We start with an 84-residue minibinder of three helices, set against a lipocalin-like domain-containing protein from Porphyromonas. Every structure and every verdict on binding here is predicted, and none is measured.

The target: MNQTTKTLSIILIGMLTFLVGAAQNSTPPLVGTCWRRYLSPEEINLSADNVSPSFKAYIELAFNEGNKAMLTIRIEGMGTKPAESKEEIDYECNGDDEVVIITRRDGGGENREKAAISWTDETMKLVTEGEEQIFKLIRKK

The starting design: QSEKHEFVSEMLDSIFDALKSGKLKSRAQLRIAEVILEYIEDYLNDNDDDDDDDEEELREDIEMLKELIKEREYEIEEEEEEEQ

Computed backbone of the complex, before any changes:
């Protein structure tokens, strides 16, 4: 038991070293791109027994000019009209590895949430408070 | 109809359990739960022939959950405001 823990630690450290080298560009090329992440039942705390195979829930971020983005949440697939929330949000890119998502509060004022950002040709990763969210590119203008 | 009500009840129980256990910790998670509730409400109302007492109870549960989610969203917004 304790031997297994030591062995896994050594392997994990080696893998971390290689991952740190998987770099990003100095400025994210966000404008004109749309990214989608599907949600699993576990992520939204629904048991697999509650959902049909056709059930889908996903989040999209479509980045537009003027530091605007469209945040879409959509749920569909149980035979009824899809439910959807669309919200135009503001964002700021801080350097090449951080984005701030800016949303409006019901009572006025702003909520600002920082996320580490990295991407490849087909995926974008946002990390907030230790939680990774991985999006796939679905459209590029 | 009975399958419809059972599905709705299970979905509502799952959302309530997530709120009670503190699993819905971020604004994004709470917004997702709201959209799920909106979907469930529309699903319950589709093909609604009528005034079933069971459906009225389910609608009351939906409204209670909407209020609980709003309260949690407000709590999170206050926490984020003070940390920022």
């Amino acid at each position: 038991m304790n031997q297994t823990t030591k062995t896994l630690s050594i392997i994990l450290i080696g893998m971390l070293t290689f991952l740190v080298g998987a770099a990003q560009n100095s400025t994210p090329p966000l404008v004109g791109t749309c990214w989608r992440r599907y949600l699993s039942p576990e992520e939204i705390n629904l048991s697999a027994d509650n959902v049909s195979p056709s059930f889908k829930a996903y989040i999209e971020l479509a980045f537009n000019e003027g530091n605007k983005a469209m945040l879409t949440i959509r749920i569909e697939g149980m035979g009824t009209k899809p439910a959807e929330s669309k919200e135009e949000i503001d964002y700021e890119c801080n350097g090449d590895d951080e984005v701030v998502i800016i949303t409006r509060r019901d009572g006025g004022g702003e909520n600002r949430e920082k996320a580490a950002i990295s991407w490849t040709d087909e995926t974008m990763k946002l990390v907030t408070e230790g939680e990774e969210q991985i999006f796939k590119l679905i459209r590029k203008k | 109809q009975s399958e419809k009500h059972e599905f709705v009840s299970e979905m509502l129980d799952s959302i309530f359990d997530a709120l009670k256990s503190g699993k819905l910790k971020s604004r994004a998670q709470l917004r997702i739960a709201e959209v799920i509730l909106e979907y469930i409400e529309d699903y319950l109302n589709d093909n609604d022939d009528d005034d079933d007492d069971d459906e009225e109870e389910l609608r009351e549960d939906i409204e209670m959950l909407k209020e609980l989610i709003k309260e949690r969203e407000y709590e999170i917004e206050e926490e984020e405001e003070e940390e920022q």

The binder's second helix lies across the target's strands, with Ile32, Val35 and Ile36 on a hydrophobic patch around target Ile73 and Ile75. Further along, binder Tyr39, Tyr43 and Asp46 meet the target loop running from Gly77 to Pro82. The first helix brings Phe7, Met11 and Ser14 to the target's stretch from Asn45 to Asn50, and the acidic third helix reaches target Arg105. This is our first working design, the best so far, from which each mutant is made.

## Mutant 1: position 48

With aspartate 48 to glutamate, the predicted complex appears about as stable as the working design's. Neither side chain at this binder loop position keeps hold of the target, and although hydrogen bonds rearrange along the first helix, nothing comes of it. We keep aspartate.

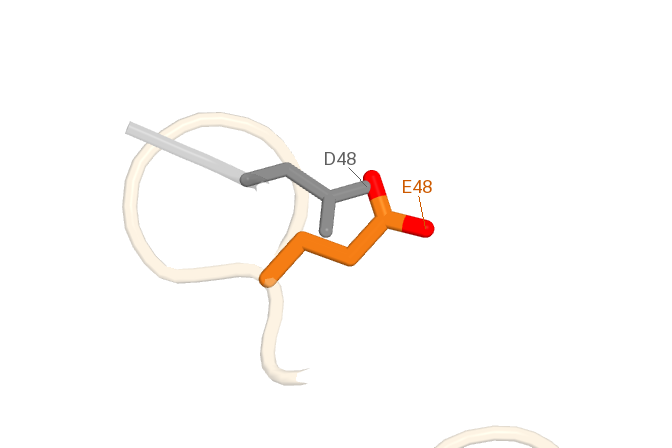
Aspartate 48 to glutamate, with the old side chain gray and the new one orange; target residues, blue in close-ups, are too distant to appear here. Each close-up shows one of several predicted models, with close polar atoms joined by dashes; the text follows the consensus of the predictions, so the two can differ.

## Mutant 2: positions 39 and 46

Carrying tyrosine 39 to lysine and aspartate 46 to arginine, the binder is predicted to bind far worse than the working design. Binder Tyr39 normally nestles between target Ile75 and the neighboring loop, while binder Asp46 hydrogen-bonds to target Thr80. The mutant cannot be placed reliably on the target, so we have no new contacts to read and cannot divide the blame. Both mutations are dropped.

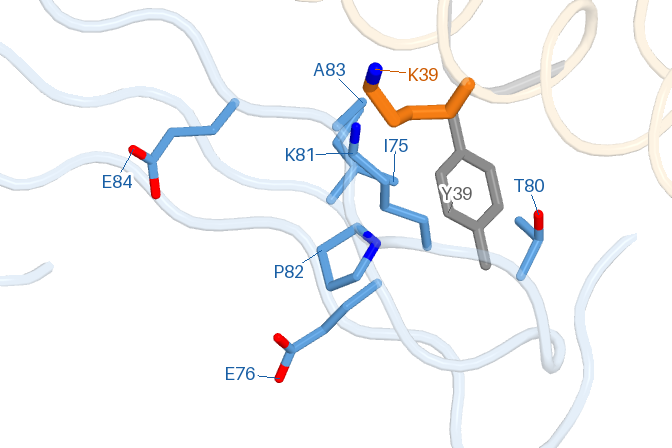
Tyrosine 39 to lysine, overlaid on the earlier pose, with target Ile75, Glu76 and Thr80 through Glu84.

## Mutant 3: position 39

Here we model tyrosine 39 to alanine alone, and it appears to impair binding severely. The tyrosine touches target Ile75, Glu76, Met78, Thr80, Pro82 and Ala83, and hydrogen-bonds to the backbone of Gly77 and Met78. Alanine reaches only Ile75, and the binder shifts. We can infer that this site suits a large ring with a polar tip. Tyrosine stays.

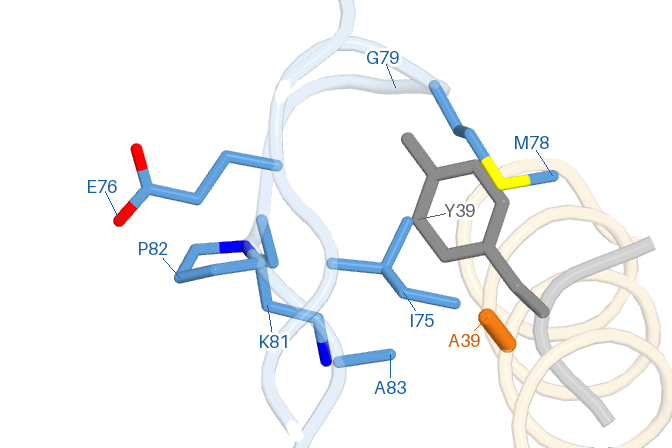
Tyrosine 39 to alanine, among target residues including Ile75, Met78, Pro82 and Ala83.

## Mutant 4: position 11

Predicted binding by the methionine 11 to valine mutant resembles that of the working design. Both side chains rest on target Leu46 from the first helix, so a smaller hydrophobic residue seems sufficient. Some polar contacts elsewhere disappear at no evident cost. We keep methionine.

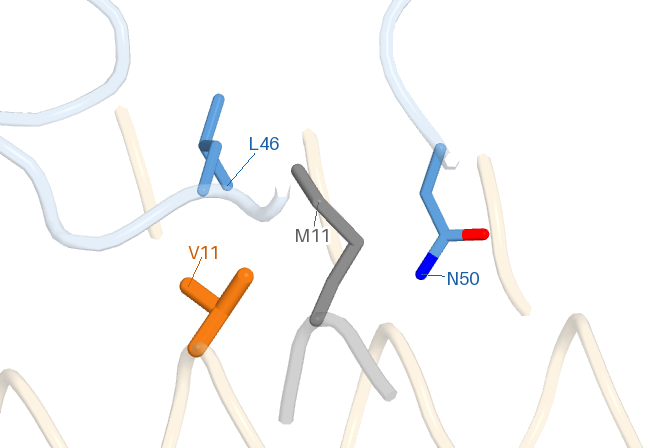
Methionine 11 to valine, beside target Leu46 and Asn50.

## Mutant 5: positions 7 and 80

Under phenylalanine 7 to tyrosine and glutamate 80 to aspartate, the computed affinity moves downward. On the first helix, tyrosine retains the ring's contacts with target Asn50 and Met78, adding Val51 and a hydrogen bond to the Asn50 backbone. On the third, the shorter acid gives up a glancing contact with target Arg105. Binder Ser14 also loses its bond to target Asn45, but that happens harmlessly in earlier mutants. The contacts do not explain the decline, and neither mutation is kept.

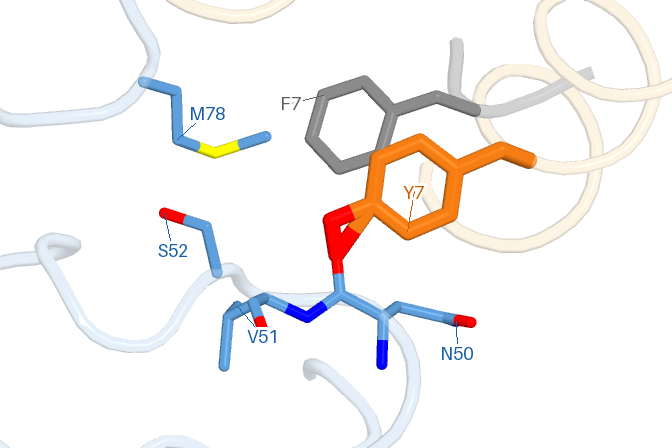
Phenylalanine 7 to tyrosine, with target Asn50, Val51, Ser52 and Met78.

## Mutant 6: positions 10 and 23

With glutamate 10 to histidine and lysine 23 to methionine, the modeled complex looks about as stable as before. Histidine, on the first helix, turns a faint contact with target Asn50 into a hydrogen bond. Binder loop residue 23 merely brushes target Glu42 instead of Asn45. A new hydrogen bond is no guarantee of progress, and we leave both mutations behind.

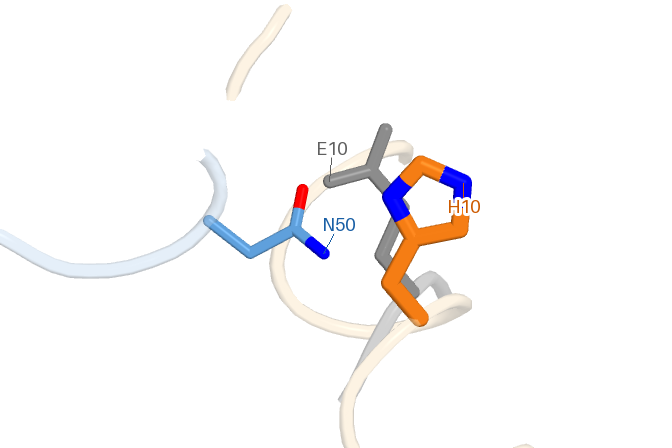
Glutamate 10 to histidine, next to target Asn50.

## Mutant 7: positions 43 and 80

Carrying tyrosine 43 to glutamate and glutamate 80 to arginine, the binder is expected to bind far worse. Binder Tyr43 lies against target Met78 and Thr80, whereas glutamate only grazes Thr80 and Lys81. Binder residue 80 stays at the fringe. The pose shifts, and binder Val35 comes off target Ile75 and Ala83. Losing the ring may unseat the second helix, though a positive charge near target Arg112 could also hurt. We discard both.

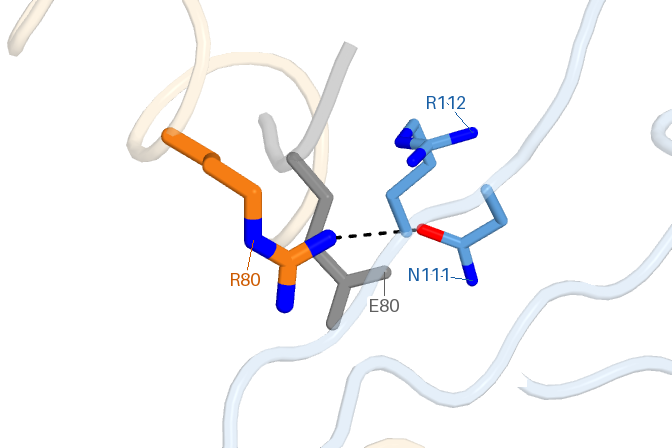
Glutamate 80 to arginine, near target Asn111 and Arg112.

## Mutant 8: position 77

We next model glutamate 77 to leucine, which appears to leave binding unaffected. This third-helix position still leans on target Arg105, but its backbone hydrogen bond to that residue is gone, suggesting the bond is dispensable. Glutamate stays.

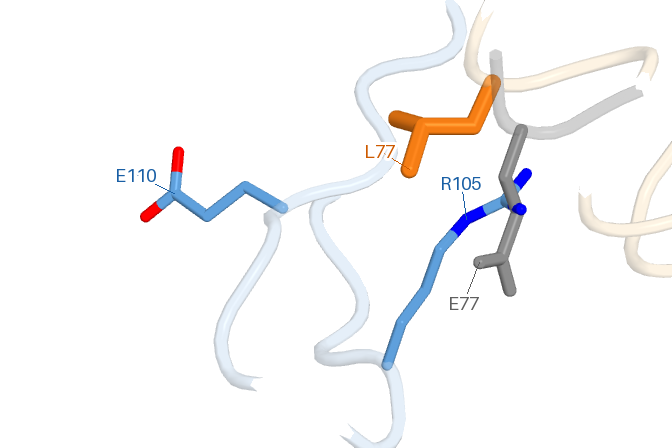
Glutamate 77 to leucine, with target Arg105 and Glu110.

## Mutant 9: position 28

Predicted binding by the alanine 28 to leucine mutant surpasses that of the working design. Alanine, early in the second helix, makes no lasting contact, while leucine reaches Ile59 and Ile73 on the target's strands. Covering more of this hydrophobic surface apparently outweighs the polar contacts lost by binder Ser14, Arg27 and Glu81. Leu28 joins the working design.

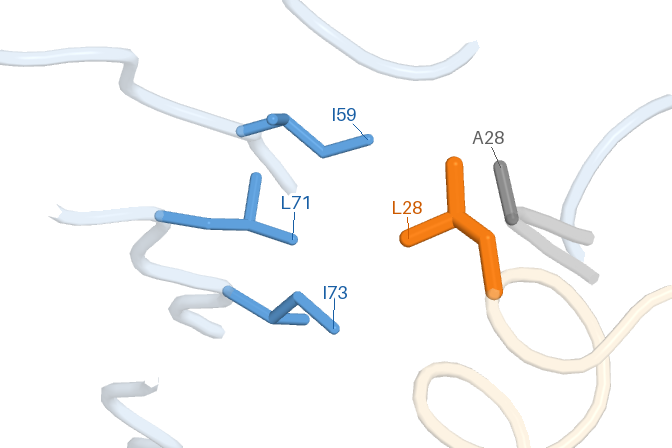
Alanine 28 to leucine, with target Ile59, Leu71 and Ile73.

## Mutant 10: position 46

Under aspartate 46 to asparagine, the predicted affinity hardly moves. This second-helix residue trades its contact with target Thr80, hydrogen bond included, for a bond to the backbone of target Gly79. A neutral polar group seems to serve as well as a charged one. We retain aspartate.

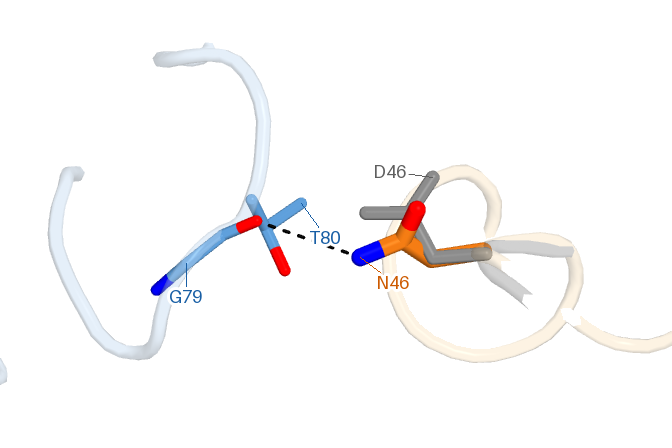
Aspartate 46 to asparagine, beside target Gly79 and Thr80.

## Mutant 11: positions 32 and 42

With isoleucine 32 to methionine and aspartate 42 to isoleucine, both on the second helix, the predicted complex appears far less stable. Methionine keeps target Leu39 but exchanges Ile73 for Ile59. The new Ile42 presses on target Lys81 and Ala83, where aspartate only skims the loop. Perhaps flexible methionine fits the patch poorly, or isoleucine covers loop backbone that it cannot hydrogen-bond to. We cannot separate the two effects, and both mutations go.

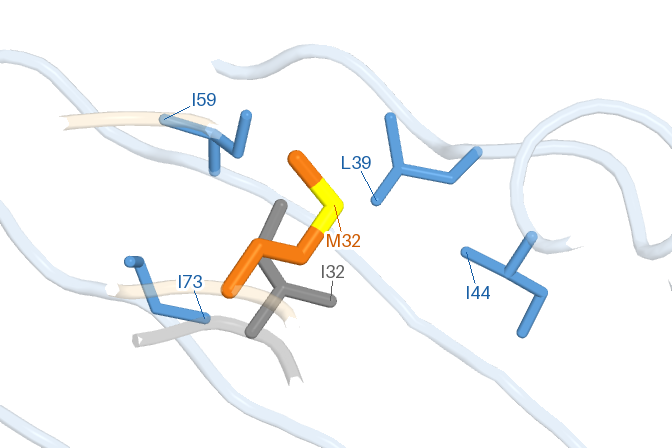
Isoleucine 32 to methionine, among target Leu39, Ile44, Ile59 and Ile73.

## Mutant 12: position 80

Carrying glutamate 80 to isoleucine, the binder is predicted to bind like the working design. In that design, binder Glu80 now forms a salt bridge with target Arg105. Isoleucine loses it and just brushes target Asn111, but binder Glu81 takes over the bridge, which may compensate. Glutamate remains.

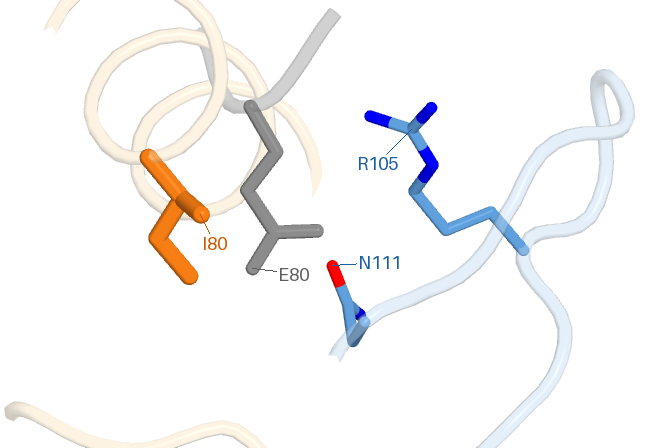
Glutamate 80 to isoleucine, near target Arg105 and Asn111.

## Mutant 13: position 80 again

Now we model glutamate 80 to aspartate alone, and binding appears unchanged. The shorter acid scarcely reaches target Arg105, and again binder Glu81 steps in. This hints that Tyr7 is the trouble in mutant 5, although that mutant lacks Leu28, so the comparison is imperfect. The working design stands.

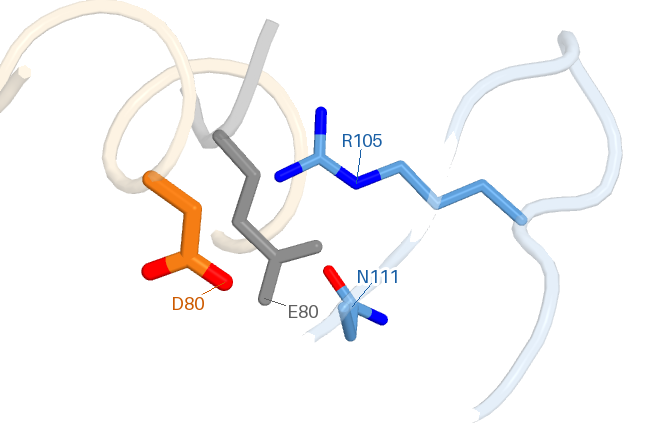
Glutamate 80 to aspartate, near target Arg105 and Asn111.

## Mutant 14: positions 38 and 81

Computed binding with glutamate 38 to leucine and glutamate 81 to histidine resembles that of the working design. On the second helix, leucine loosens the contact with target Ala83. On the third, histidine loses an already faint touch on target Arg105. Both positions seem peripheral, and we take neither mutation forward.

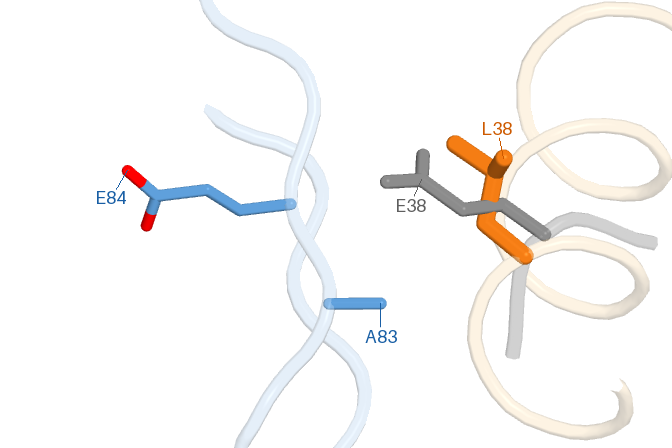
Glutamate 38 to leucine, beside target Ala83 and Glu84.

## Mutant 15: positions 14 and 81

Under serine 14 to leucine and glutamate 81 to alanine, the expected affinity falls. Leucine still touches target Asn45 but lacks serine's hydrogen bond to its backbone, and binder Tyr39 loses its bond to target Gly77. Binder residue 81 remains marginal beside target Arg105. The lost hydrogen bonds are a plausible cause, though neither mutation is tested alone. Both are set aside.

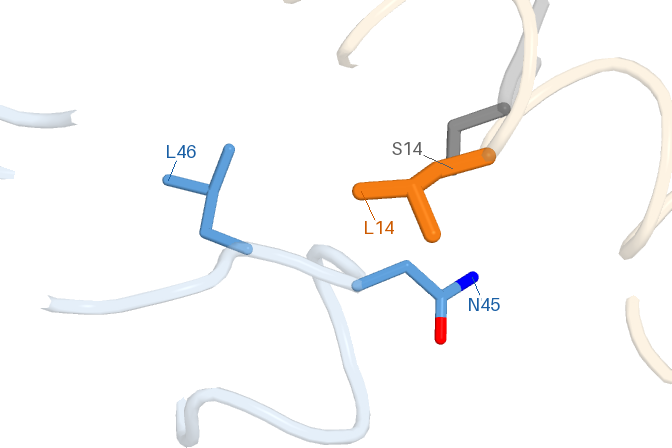
Serine 14 to leucine, with target Asn45 and Leu46.

## Mutant 16: positions 14 and 42

With serine 14 to glutamine and aspartate 42 to asparagine, the predicted complex appears more stable than the working design's. Where serine holds target Asn45, glutamine lies along Leu46 and Ser47, hydrogen-bonding to the Ser47 backbone and to Asn50. Where aspartate hardly meets the target loop, asparagine rests on Lys81 and bonds to the backbone of Lys81 and Pro82. Amides both donate and accept hydrogen bonds, which probably suits these loops. We cannot credit either alone, and both enter the working design.

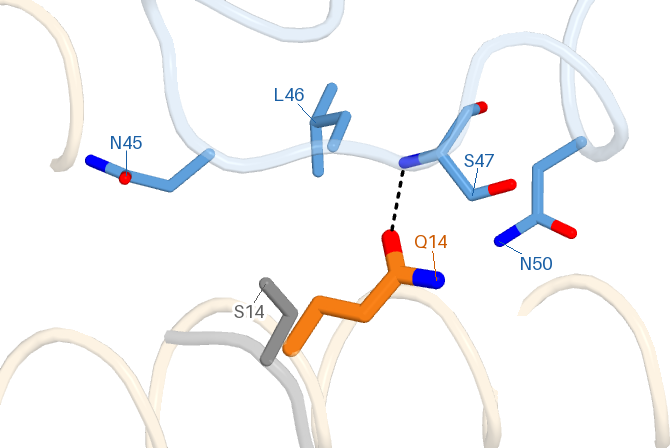
Serine 14 to glutamine, with target Asn45, Leu46, Ser47 and Asn50.

## Mutant 17: position 83

Here we model glutamate 83 to arginine, and it appears to make no difference to binding. At this end of the third helix neither residue engages the target, presumably why reversing the charge is tolerated. We keep glutamate.

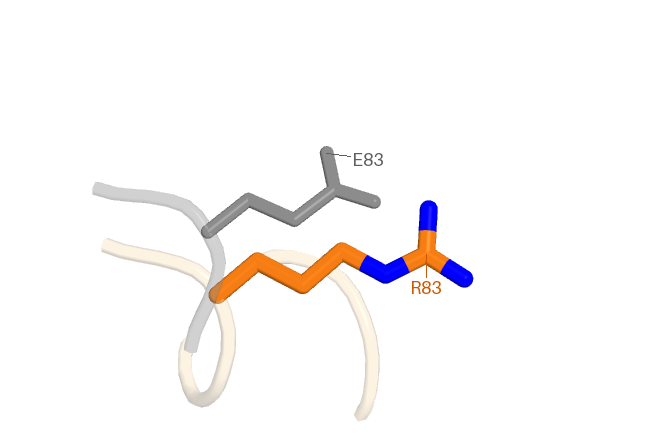
Glutamate 83 to arginine, with no target residue near enough to draw.

## Mutant 18: position 1

Predicted binding by the glutamine 1 to serine mutant is much like the working design's. The binder's first residue makes no lasting target contact in either form. Binder Arg31 slips off target Ile73 without apparent penalty. Glutamine stays.

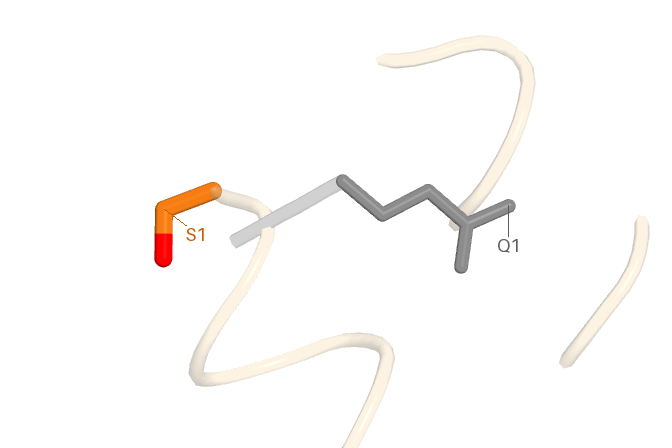
Glutamine 1 to serine, with the old binder overlaid on the new pose and no target residue near enough to draw.

## What the target wants

The best design overall is mutant 16, carrying alanine 28 to leucine, serine 14 to glutamine and aspartate 42 to asparagine. It is predicted to bind far better than the starting design, and its interface is modeled with confidence.

The final design: QSEKHEFVSEMLDQIFDALKSGKLKSRLQLRIAEVILEYIENYLNDNDDDDDDDEEELREDIEMLKELIKEREYEIEEEEEEEQ

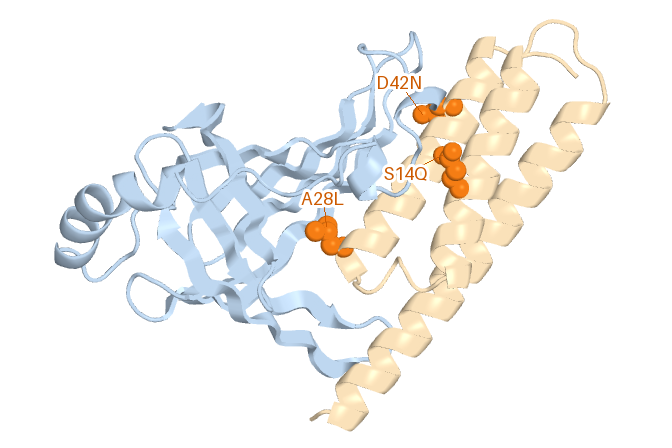
The whole final complex, with the target pale blue, the binder pale orange and the side chains changed from the start as orange spheres.

The predictions favor a binder anchored by its second helix. That helix presents aliphatic side chains, Leu28, Ile32, Val35 and Ile36, to the patch around target Ile73 and Ile75, and leucine at 28 is the one gain we can assign to a single mutation. Binder position 39 calls for tyrosine, with its ring against target Ile75 and a hydrogen bond to the loop backbone. Binder Tyr43 is probably worth preserving too.

Beside that core, the predictions favor polar side chains that can bond to the target's loop backbone, namely Gln14 and Asn42, taken as a pair. The first helix also does well with Phe7, and with a hydrophobic residue at 11 facing target Leu46. The third helix is more forgiving, since an acid at either 80 or 81 can pair with target Arg105.

Above all, the predictions argue against removing the ring at binder position 39. With less certainty, because each comes with a second mutation, they also discourage methionine at 32, glutamate at 43, tyrosine at 7, arginine at 46 or 80, and hydrophobic replacements at 14 and 42. The modeled pattern is hydrophobic bulk over this target's strands and hydrogen-bonding partners along its loops.